User: What surface does this nanobody cover on its target, a Streptomyces TetR family transcriptional regulator C-terminal domain-containing protein?

Target: MDKALTEESDPRTGFARMLHEAATAYTDPGHPAGCLVITAATNYSTLTADIEQDLRERRRANVRSFETRLEDARSRGSLGKDTDTRALAVYFAAVVQGMSQQARDGATTEELRRVAEFAMTVWPPSSAS

Starting nanobody: QVQLQESGGGLVQAGGSLRLSCAASGRTSSLNLMGWFRQAPGKEREFVATVQLSSGSTVYADFVKGRFTLSRDNAKNMVYLQMNSLKPEDTAVYYCGASEVEFGPRTTFFYDYWGQGTQVTVSS

The predicted pose of the binder on its target:
């Protein structure tokens, strides 16, 4: 509702919360381990070409959504003007994909929370010139 | 270009029930999440419940788990929030939100579209 509100509109906090939620969601014993879209892409070697294309498009949309929000953060001065927002978007997508696989391989919620904390250390300092 | 329209709010006595509806229109094929947030006067908008549209998987806030049930009708691009055993503290404006990505269902940051809100008032 209001962009003037709180840390929820802060891009660093938004990504940190997303990764924290993934750590919990991917290890929830009431759900299949990992992310459904990521899991389907890695486990179905016999998928039809149409299904494979749809899943790929969904993963690319995730990267674009991350990139858009990082570009907005850069334009507001929350990230330095020289930040490679595309690379950072792909980085966070890779982190989430890796968290999903680690959950399937038996990683605990706490282990994935530490991964999320580590991932956030790459957040560049803001640089308003 | 997605538009969300809520309905079903109103005044209800404590212990009563309401069913909220949210209709999505426009380019709805791009949506991955639809759900509900609420905002009481003087408070931040808080997560209530969300469903992943492709799988039907739902996530609920701890405070509403067991009393509220989120369901969907993909053919109609509708989500519903059945709210039972309502308490005065459930009084808030309830907002439908939708996101084009599957991440961050509990935070407003990744929701791209919002409705205008529907008032729920629970009297003691």
């Amino acid at each position: 509702m209001d962009k003037a509100l709180t840390e929820e509109s802060d891009p660093r906090t938004g990504f940190a919360r997303m990764l924290h939620e993934a750590a919990t969601a991917y290890t929830d014993p009431g759900h299949p381990a990992g992310c459904l879209v990521i899991t389907a892409a890695t486990n179905y070697s016999t998928l039809t070409a149409d299904i494979e294309q749809d899943l790929r498009e969904r993963r690319r949309a995730n990267v674009r959504s991350f990139e858009t929000r990082l570009e907005d953060a850069r334009s507001r001065g929350s990230l330095g003007k020289d930040t490679d927002t595309r690379a950072l978007a792909v980085y966070f997508a890779a982190v989430v994909q890796g968290m999903s696989q680690q959950a399937r391989d038996g990683a605990t919620t706490e282990e994935l929370r530490r991964v999320a904390e580590f991932a956030m250390t790459v957040w560049p300092p803001s640089s308003a010139s | 270009q997605v538009q969300l329209q809520e309905s079903g709010g109103g005044l209800v006595q404590a212990g009563g029930s309401l069913r909220l509806s949210c209709a999505a229109s426009g380019r709805t094929s791009s949506l991955n999440l639809m759900g509900w947030f609420r905002q009481a006067p003087g408070k931040e908008r808080e997560f209530v419940a969300t469903v992943q549209l492709s799988s039907g998987s739902t996530v609920y806030a701890d405070f509403v788990k067991g009393r509220f049930t989120l369901s969907r009708d993909n053919a109609k691009n509708m989500v519903y929030l059945q709210m039972n055993s309502l308490k005065p503290e459930d009084t808030a404006v309830y907002y439908c939100g939708a996101s084009e990505v599957e991440f961050g269902p509990r935070t407003t940051f990744f929701y791209d579209y919002w409705g205008q809100g529907t008032q729920v008032t629970v009297s003691s």

Expert: It covers a mostly helical face where the target's hydrophobic Phe15, Met18, Phe66 and Val96 lie among charged residues, including Glu21, Arg58 and Arg69. The binder's CDR3 loop makes most of the contacts. All structures here are computed models, and the binding outcomes are predictions drawn from them, not measurements. Numbering is sequential along each chain, without an antibody scheme. Each mutant is compared with the reference, the best design so far.

User: What does Leu31Thr in CDR1 do?

Expert: It is predicted to leave binding about the same, so the reference stays. Leucine has no stable contact and threonine only grazes the target's Arg58, suggesting a peripheral position.

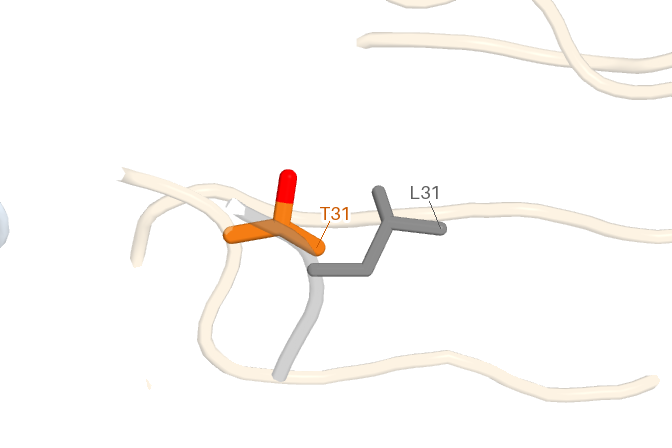
Leu31Thr, with the old side chain gray and the new one orange; target residues, blue elsewhere, are too distant to draw. Only one of the repeated predictions is pictured each time, with dashes for its possible hydrogen bonds; the text goes by what most predictions agree on, which may be fewer bonds.

User: And Pro105Phe in CDR3?

Expert: This is predicted to boost binding and becomes the reference. Proline hardly reaches the target's Glu21, whereas phenylalanine rests against it and adds a backbone hydrogen bond. Replacing proline frees a backbone NH, which may help. The pose also shifts: binder Glu102 gains hydrogen bonds to target Tyr26 and Asn62, while binder Phe103 leaves Asn62 and Phe66.

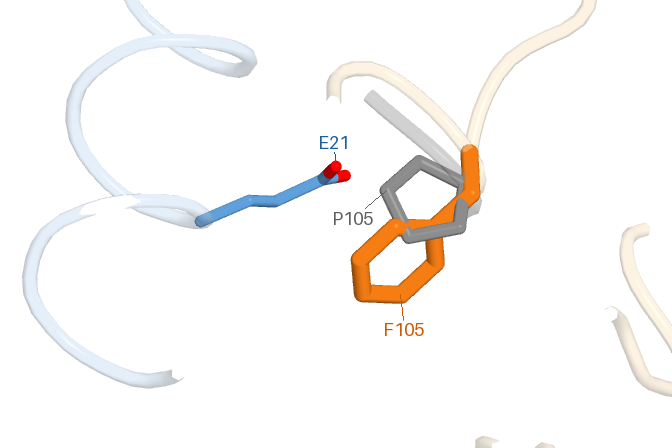
Pro105Phe beside the target's Glu21.

User: What about Phe103Leu in the same loop?

Expert: It is predicted to diminish binding. Phenylalanine lies against target Met18, Glu21, Ala22, Ala25, Tyr26 and Val96. In a shifted pose, leucine meets Met18, Asn62 and Phe66, and binder Glu102 loses its bond to Tyr26. The smaller side chain probably fills this space less well.

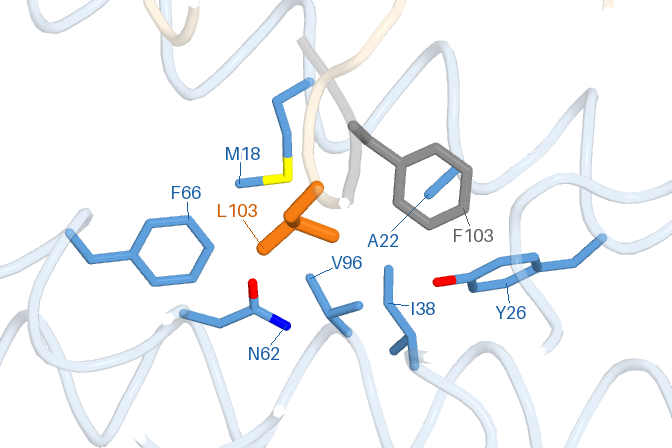
Phe103Leu among target residues including Met18, Tyr26, Phe66 and Val96.

User: How does Asn32Asp in CDR1 fare with Glu102Gly and Thr108Pro in CDR3?

Expert: Together they are predicted to diminish binding greatly. In the reference, Asn32 hydrogen-bonds to target Arg58, Glu102 bonds to Tyr26 and Asn62, and Thr108 brushes Glu8. The mutant cannot be placed reliably. Glycine and proline might disturb the loop, but no single mutation can be blamed.

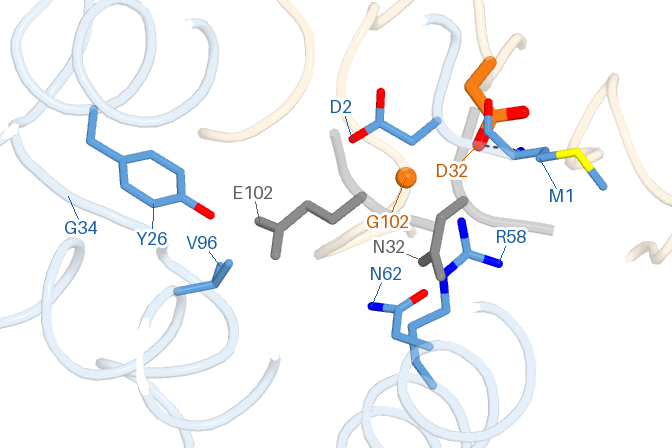
Glu102Gly and Asn32Asp with target residues including Tyr26, Arg58 and Asn62.

User: What happens with Gly104Arg in CDR3?

Expert: Predicted binding diminishes sharply. Glycine's backbone hydrogen-bonds to target Glu21, and no dependable pose emerges with arginine. Despite that nearby acid, the loop may lack room for a long side chain or need glycine's flexibility.

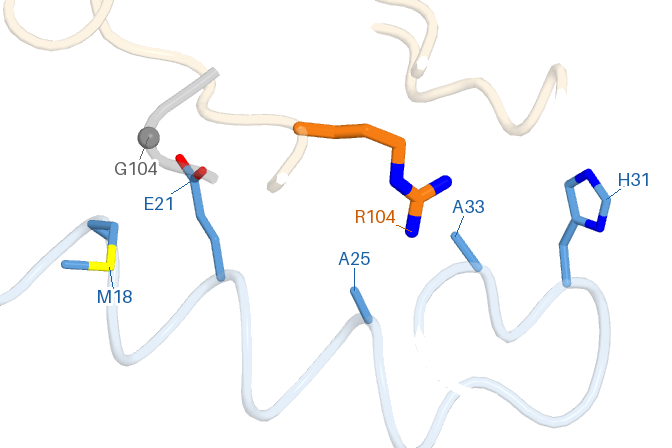
Gly104Arg laid onto the reference pose near target Met18, Glu21 and Ala25.

User: And Ser54Trp in CDR2 with Phe105Asn and Phe110Gln in CDR3?

Expert: This mutant is predicted to diminish binding severely, and its placement is uncertain. Ser54 only skims the target, but Phe105 contacts its Glu21 and Phe110 nestles against its Gly14, Phe15, Met18, Phe66 and Arg69. Trading rings for polar amides plausibly costs packing, though tryptophan could also interfere.

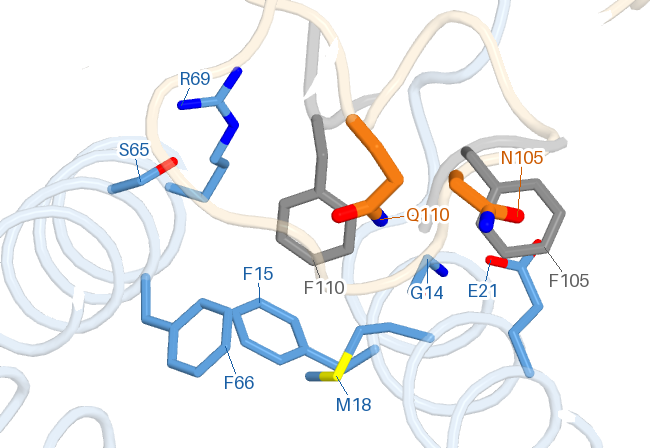
Phe110Gln and Phe105Asn overlaid on the reference pose near target Phe15, Met18, Glu21 and Phe66.

User: What about Ser55Val in CDR2 with Thr108Gln and Phe110Leu?

Expert: Binding is predicted to diminish greatly, with no trustworthy pose. Ser55 and Thr108 make little or no contact in the reference, so losing the well-packed Phe110 ring is a plausible cause, although that mutation is not isolated.

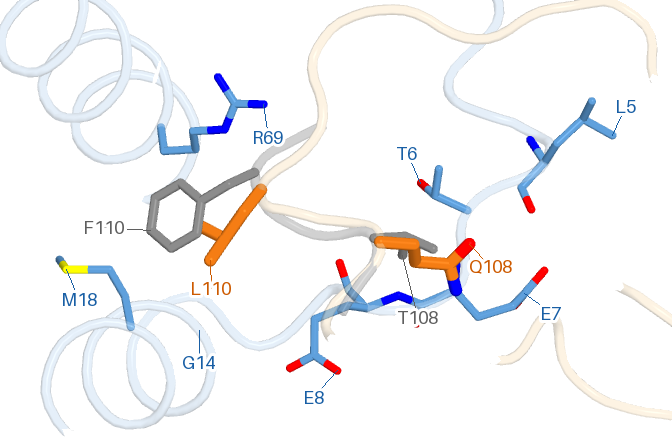
Phe110Leu and Thr108Gln laid onto the reference pose near target Glu8, Met18 and Arg69.

User: How do Phe109Trp, Tyr111Val and Asp112Thr in CDR3 fare?

Expert: They are predicted to diminish binding heavily. Tryptophan loses phenylalanine's packing against target Gly14 and Phe15, reaching Glu8 and Arg76 instead. Threonine gives up aspartate's salt bridge to target Arg69, and while binder Val111 gains a backbone bond to that arginine, Phe110 loses its own. Both altered fit and lost charge pairing may contribute.

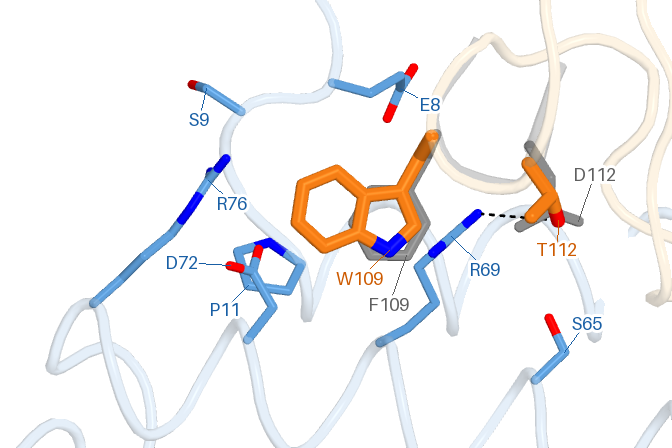
Phe109Trp and Asp112Thr with target residues including Pro11, Arg69 and Arg76.

User: What does Val101Gly in CDR3 do?

Expert: It is predicted to boost binding and is carried forward. Valine leans on target Phe66, while glycine just skims Ala61, Asn62 and Ser65. The pose shifts, however: binder Gln52 meets target Leu36, Phe103 reaches target Val37, and Glu102 trades its bond to Tyr26 for another to Asn62. A more flexible loop may let neighboring residues settle better.

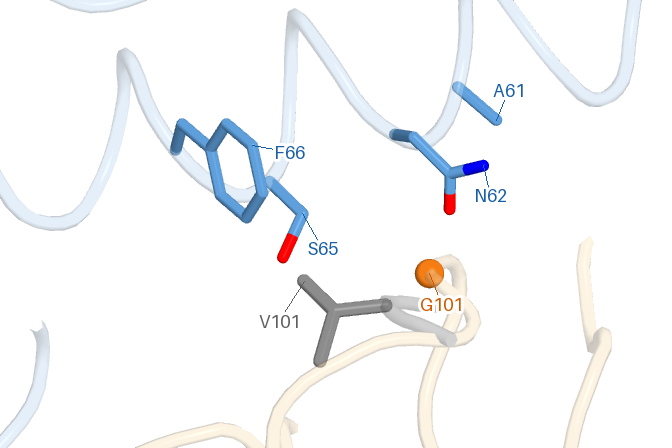
Val101Gly near target Ala61, Asn62, Ser65 and Phe66.

User: What does Phe103Leu do in this reference?

Expert: Here it is predicted to diminish binding greatly. Phenylalanine now sits against target Met18, Val37, Asn62, Phe66 and Val96, and the leucine mutant has no reliable placement. Both backgrounds suggest that this largely hydrophobic patch prefers the broad ring.

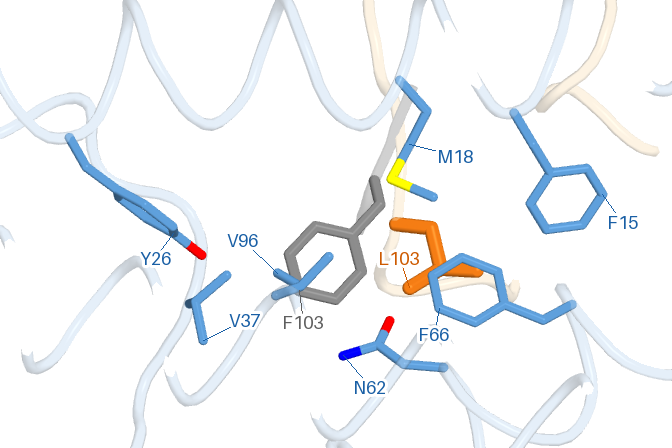
Phe103Leu overlaid on the reference pose among target Met18, Val37, Phe66 and Val96.

User: And Leu33Trp in CDR1 with Glu100Trp and Glu102Ser in CDR3?

Expert: Predicted binding diminishes steeply, leaving the pose unresolved. Leu33 and Glu100 only brush the target, whereas Glu102 lies against its Asn62 and hydrogen-bonds to it. Shortening that side chain or crowding the site with tryptophans could be responsible.

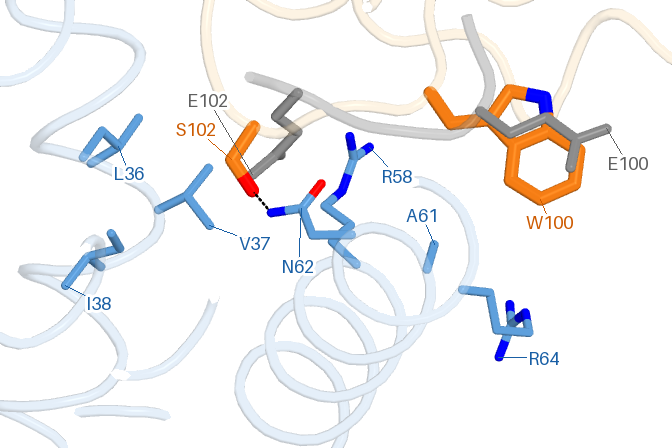
Glu102Ser and Glu100Trp with target residues including Val37, Ala61 and Asn62.

User: What about Asn32Tyr in CDR1 with Ser54Arg and Ser57Asn in CDR2?

Expert: The combination is predicted to boost binding, and all three enter the reference. Tyrosine packs against target Arg58 and Ala61, which asparagine only grazes. Arginine replaces serine's hydrogen bond to Arg58 with a salt bridge to the target's Asp54, while binder position 57 stays marginal. The added packing and charge pairing are plausible contributors, but this mutant cannot separate them.

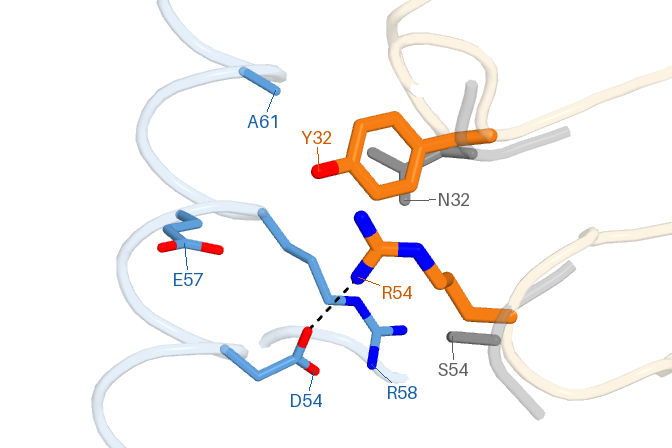
Asn32Tyr and Ser54Arg beside target Asp54, Glu57, Arg58 and Ala61.

User: How do Thr107Glu, Thr108Asn and Phe110Tyr in CDR3 fare?

Expert: They are predicted to diminish binding greatly, and the model settles on no convincing pose. In the reference, Thr107 rests on target Arg17, Thr108 has no lasting contact, and Phe110 sits against target Phe15, Met18, Phe66 and Arg69. A hydroxyl may suit that greasy spot poorly, though the other mutations could matter too.

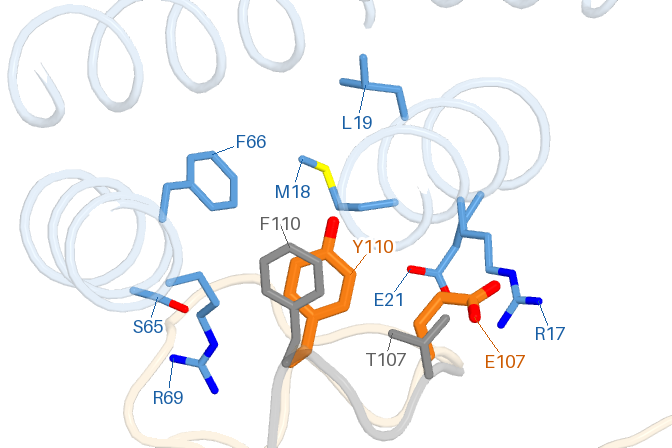
Phe110Tyr and Thr107Glu laid onto the reference pose near target Arg17, Met18 and Phe66.

User: And Tyr32His with Phe109Tyr and Tyr111Val?

Expert: Binding is expected to diminish sharply. In the reference, Tyr32 covers target Arg58 and Ala61, Phe109 fits against Ser9, Pro11, Gly14, Phe15 and Arg69, and Tyr111 bonds to Arg69 through its backbone. Without a credible mutant pose, the contacts cannot identify the cause.

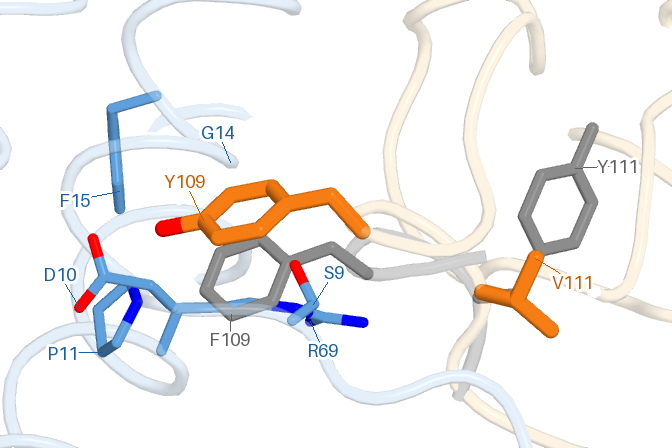
Phe109Tyr and Tyr111Val overlaid on the reference pose near target Pro11, Phe15 and Arg69.

User: What does Arg54Leu in CDR2 do?

Expert: It is predicted to diminish binding. Leucine rests against target Arg58 but cannot form the salt bridge to target Asp54. This single mutation supports the inference that arginine's charge is useful here.

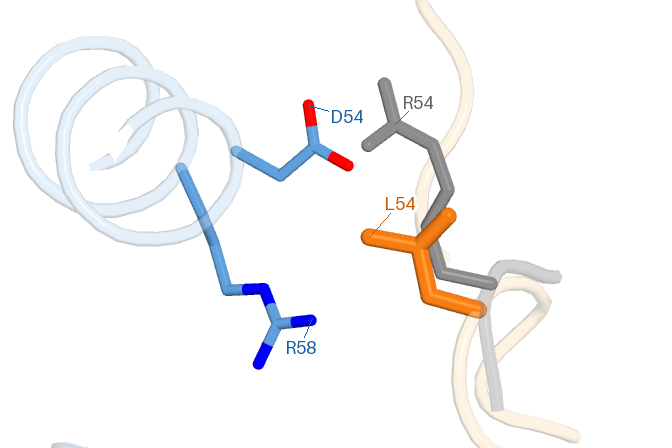
Arg54Leu beside target Asp54 and Arg58.

User: What about Phe109Gly?

Expert: That is predicted to diminish binding severely. The backbone bond to target Arg69 survives, but all the ring's packing disappears. Binder Gly104 and Phe105 also lose contacts with target Glu21, and Thr107 leaves Arg17, so the ring may anchor the wider loop.

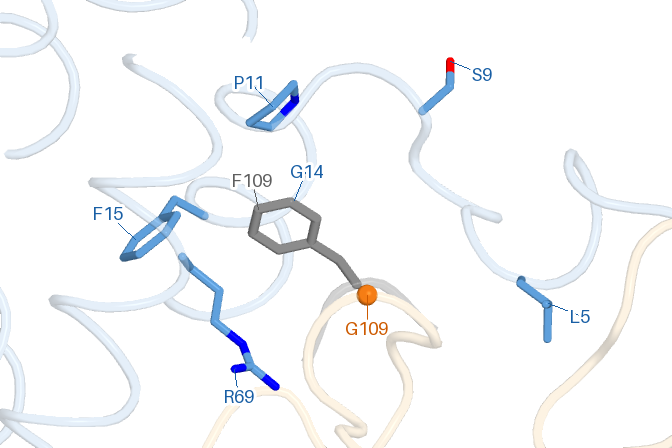
Phe109Gly among target residues including Pro11, Gly14, Phe15 and Arg69.

User: And Tyr32Leu in CDR1?

Expert: Predicted binding is essentially unchanged, so tyrosine stays. Leucine keeps the packing against target Arg58 but not Ala61. Elsewhere, binder Arg54 gains a salt bridge to target Glu57, and binder Leu33 and Phe110 gain packing, which may compensate. An aromatic ring seems optional here.

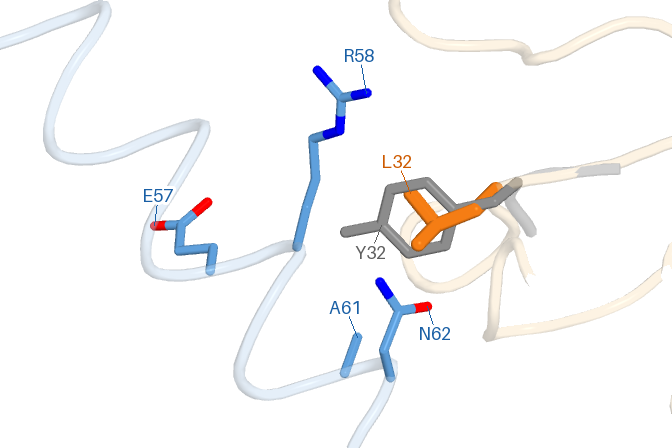
Tyr32Leu near target Glu57, Arg58, Ala61 and Asn62.

User: How does Arg54Gln fare with Phe105Asn and Asp112Trp?

Expert: This mutant is predicted to diminish binding. Glutamine loses the salt bridge to target Asp54, and asparagine loses the contacts with Glu21. In a shifted pose, tryptophan lies against target Thr68, Arg69 and Asp72 in place of aspartate's salt bridge. That packing apparently fails to offset the combined losses.

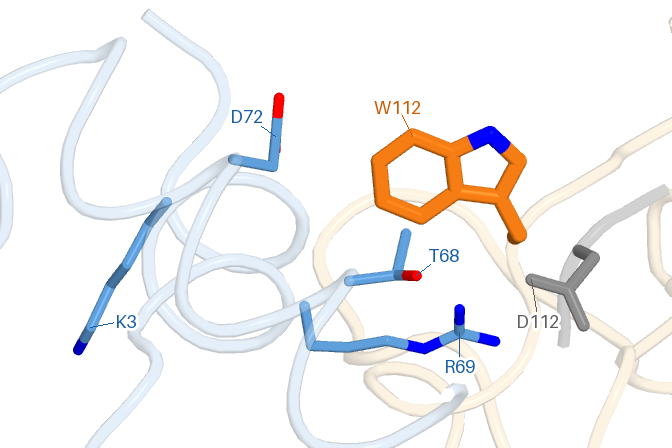
Asp112Trp with target Lys3, Thr68, Arg69 and Asp72.

User: Which design is best overall?

Expert: The one carrying Asn32Tyr, Ser54Arg, Ser57Asn, Val101Gly and Pro105Phe. Together these are predicted to boost binding greatly over the start, and the interface is modeled with confidence.

Its sequence: QVQLQESGGGLVQAGGSLRLSCAASGRTSSLYLMGWFRQAPGKEREFVATVQLRSGNTVYADFVKGRFTLSRDNAKNMVYLQMNSLKPEDTAVYYCGASEGEFGFRTTFFYDYWGQGTQVTVSS

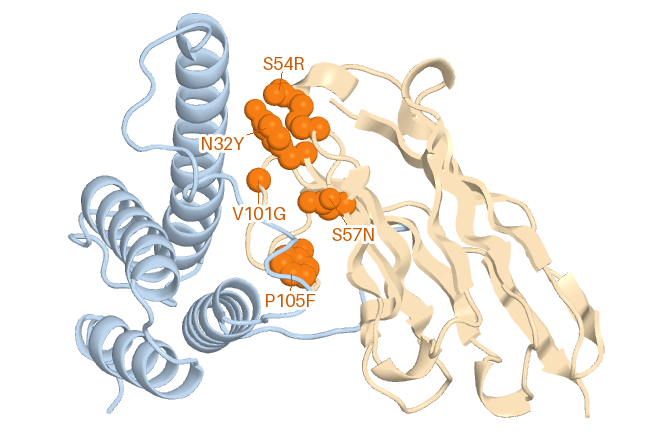
The whole final complex, with the target pale blue, the binder pale orange and side chains that differ from the start as orange spheres.

User: What does this target want from a binder?

Expert: The predictions favor phenylalanines at binder positions 103, 109 and 110, covering the hydrophobic surface around target Phe15, Met18, Phe66 and Val96. Single mutations support the first two, while the case for Phe110 rests on its contacts and on combined mutations.

Around that core, they favor glycines at 101 and 104 and phenylalanine at 105, with the loop backbone hydrogen-bonding to target Glu21. Complementary charges line the edge: binder Arg54 pairs with target Asp54, binder Glu102 with target Arg58, and binder Asp112 with target Arg69, though only position 54 is changed on its own. Binder position 32 accepts tyrosine or leucine against target Arg58.

The predictions argue against shrinking the core rings, putting arginine at 104 or removing the charge at 54. More tentatively, they disfavor making the core polar or giving up the acids at 102 and 112.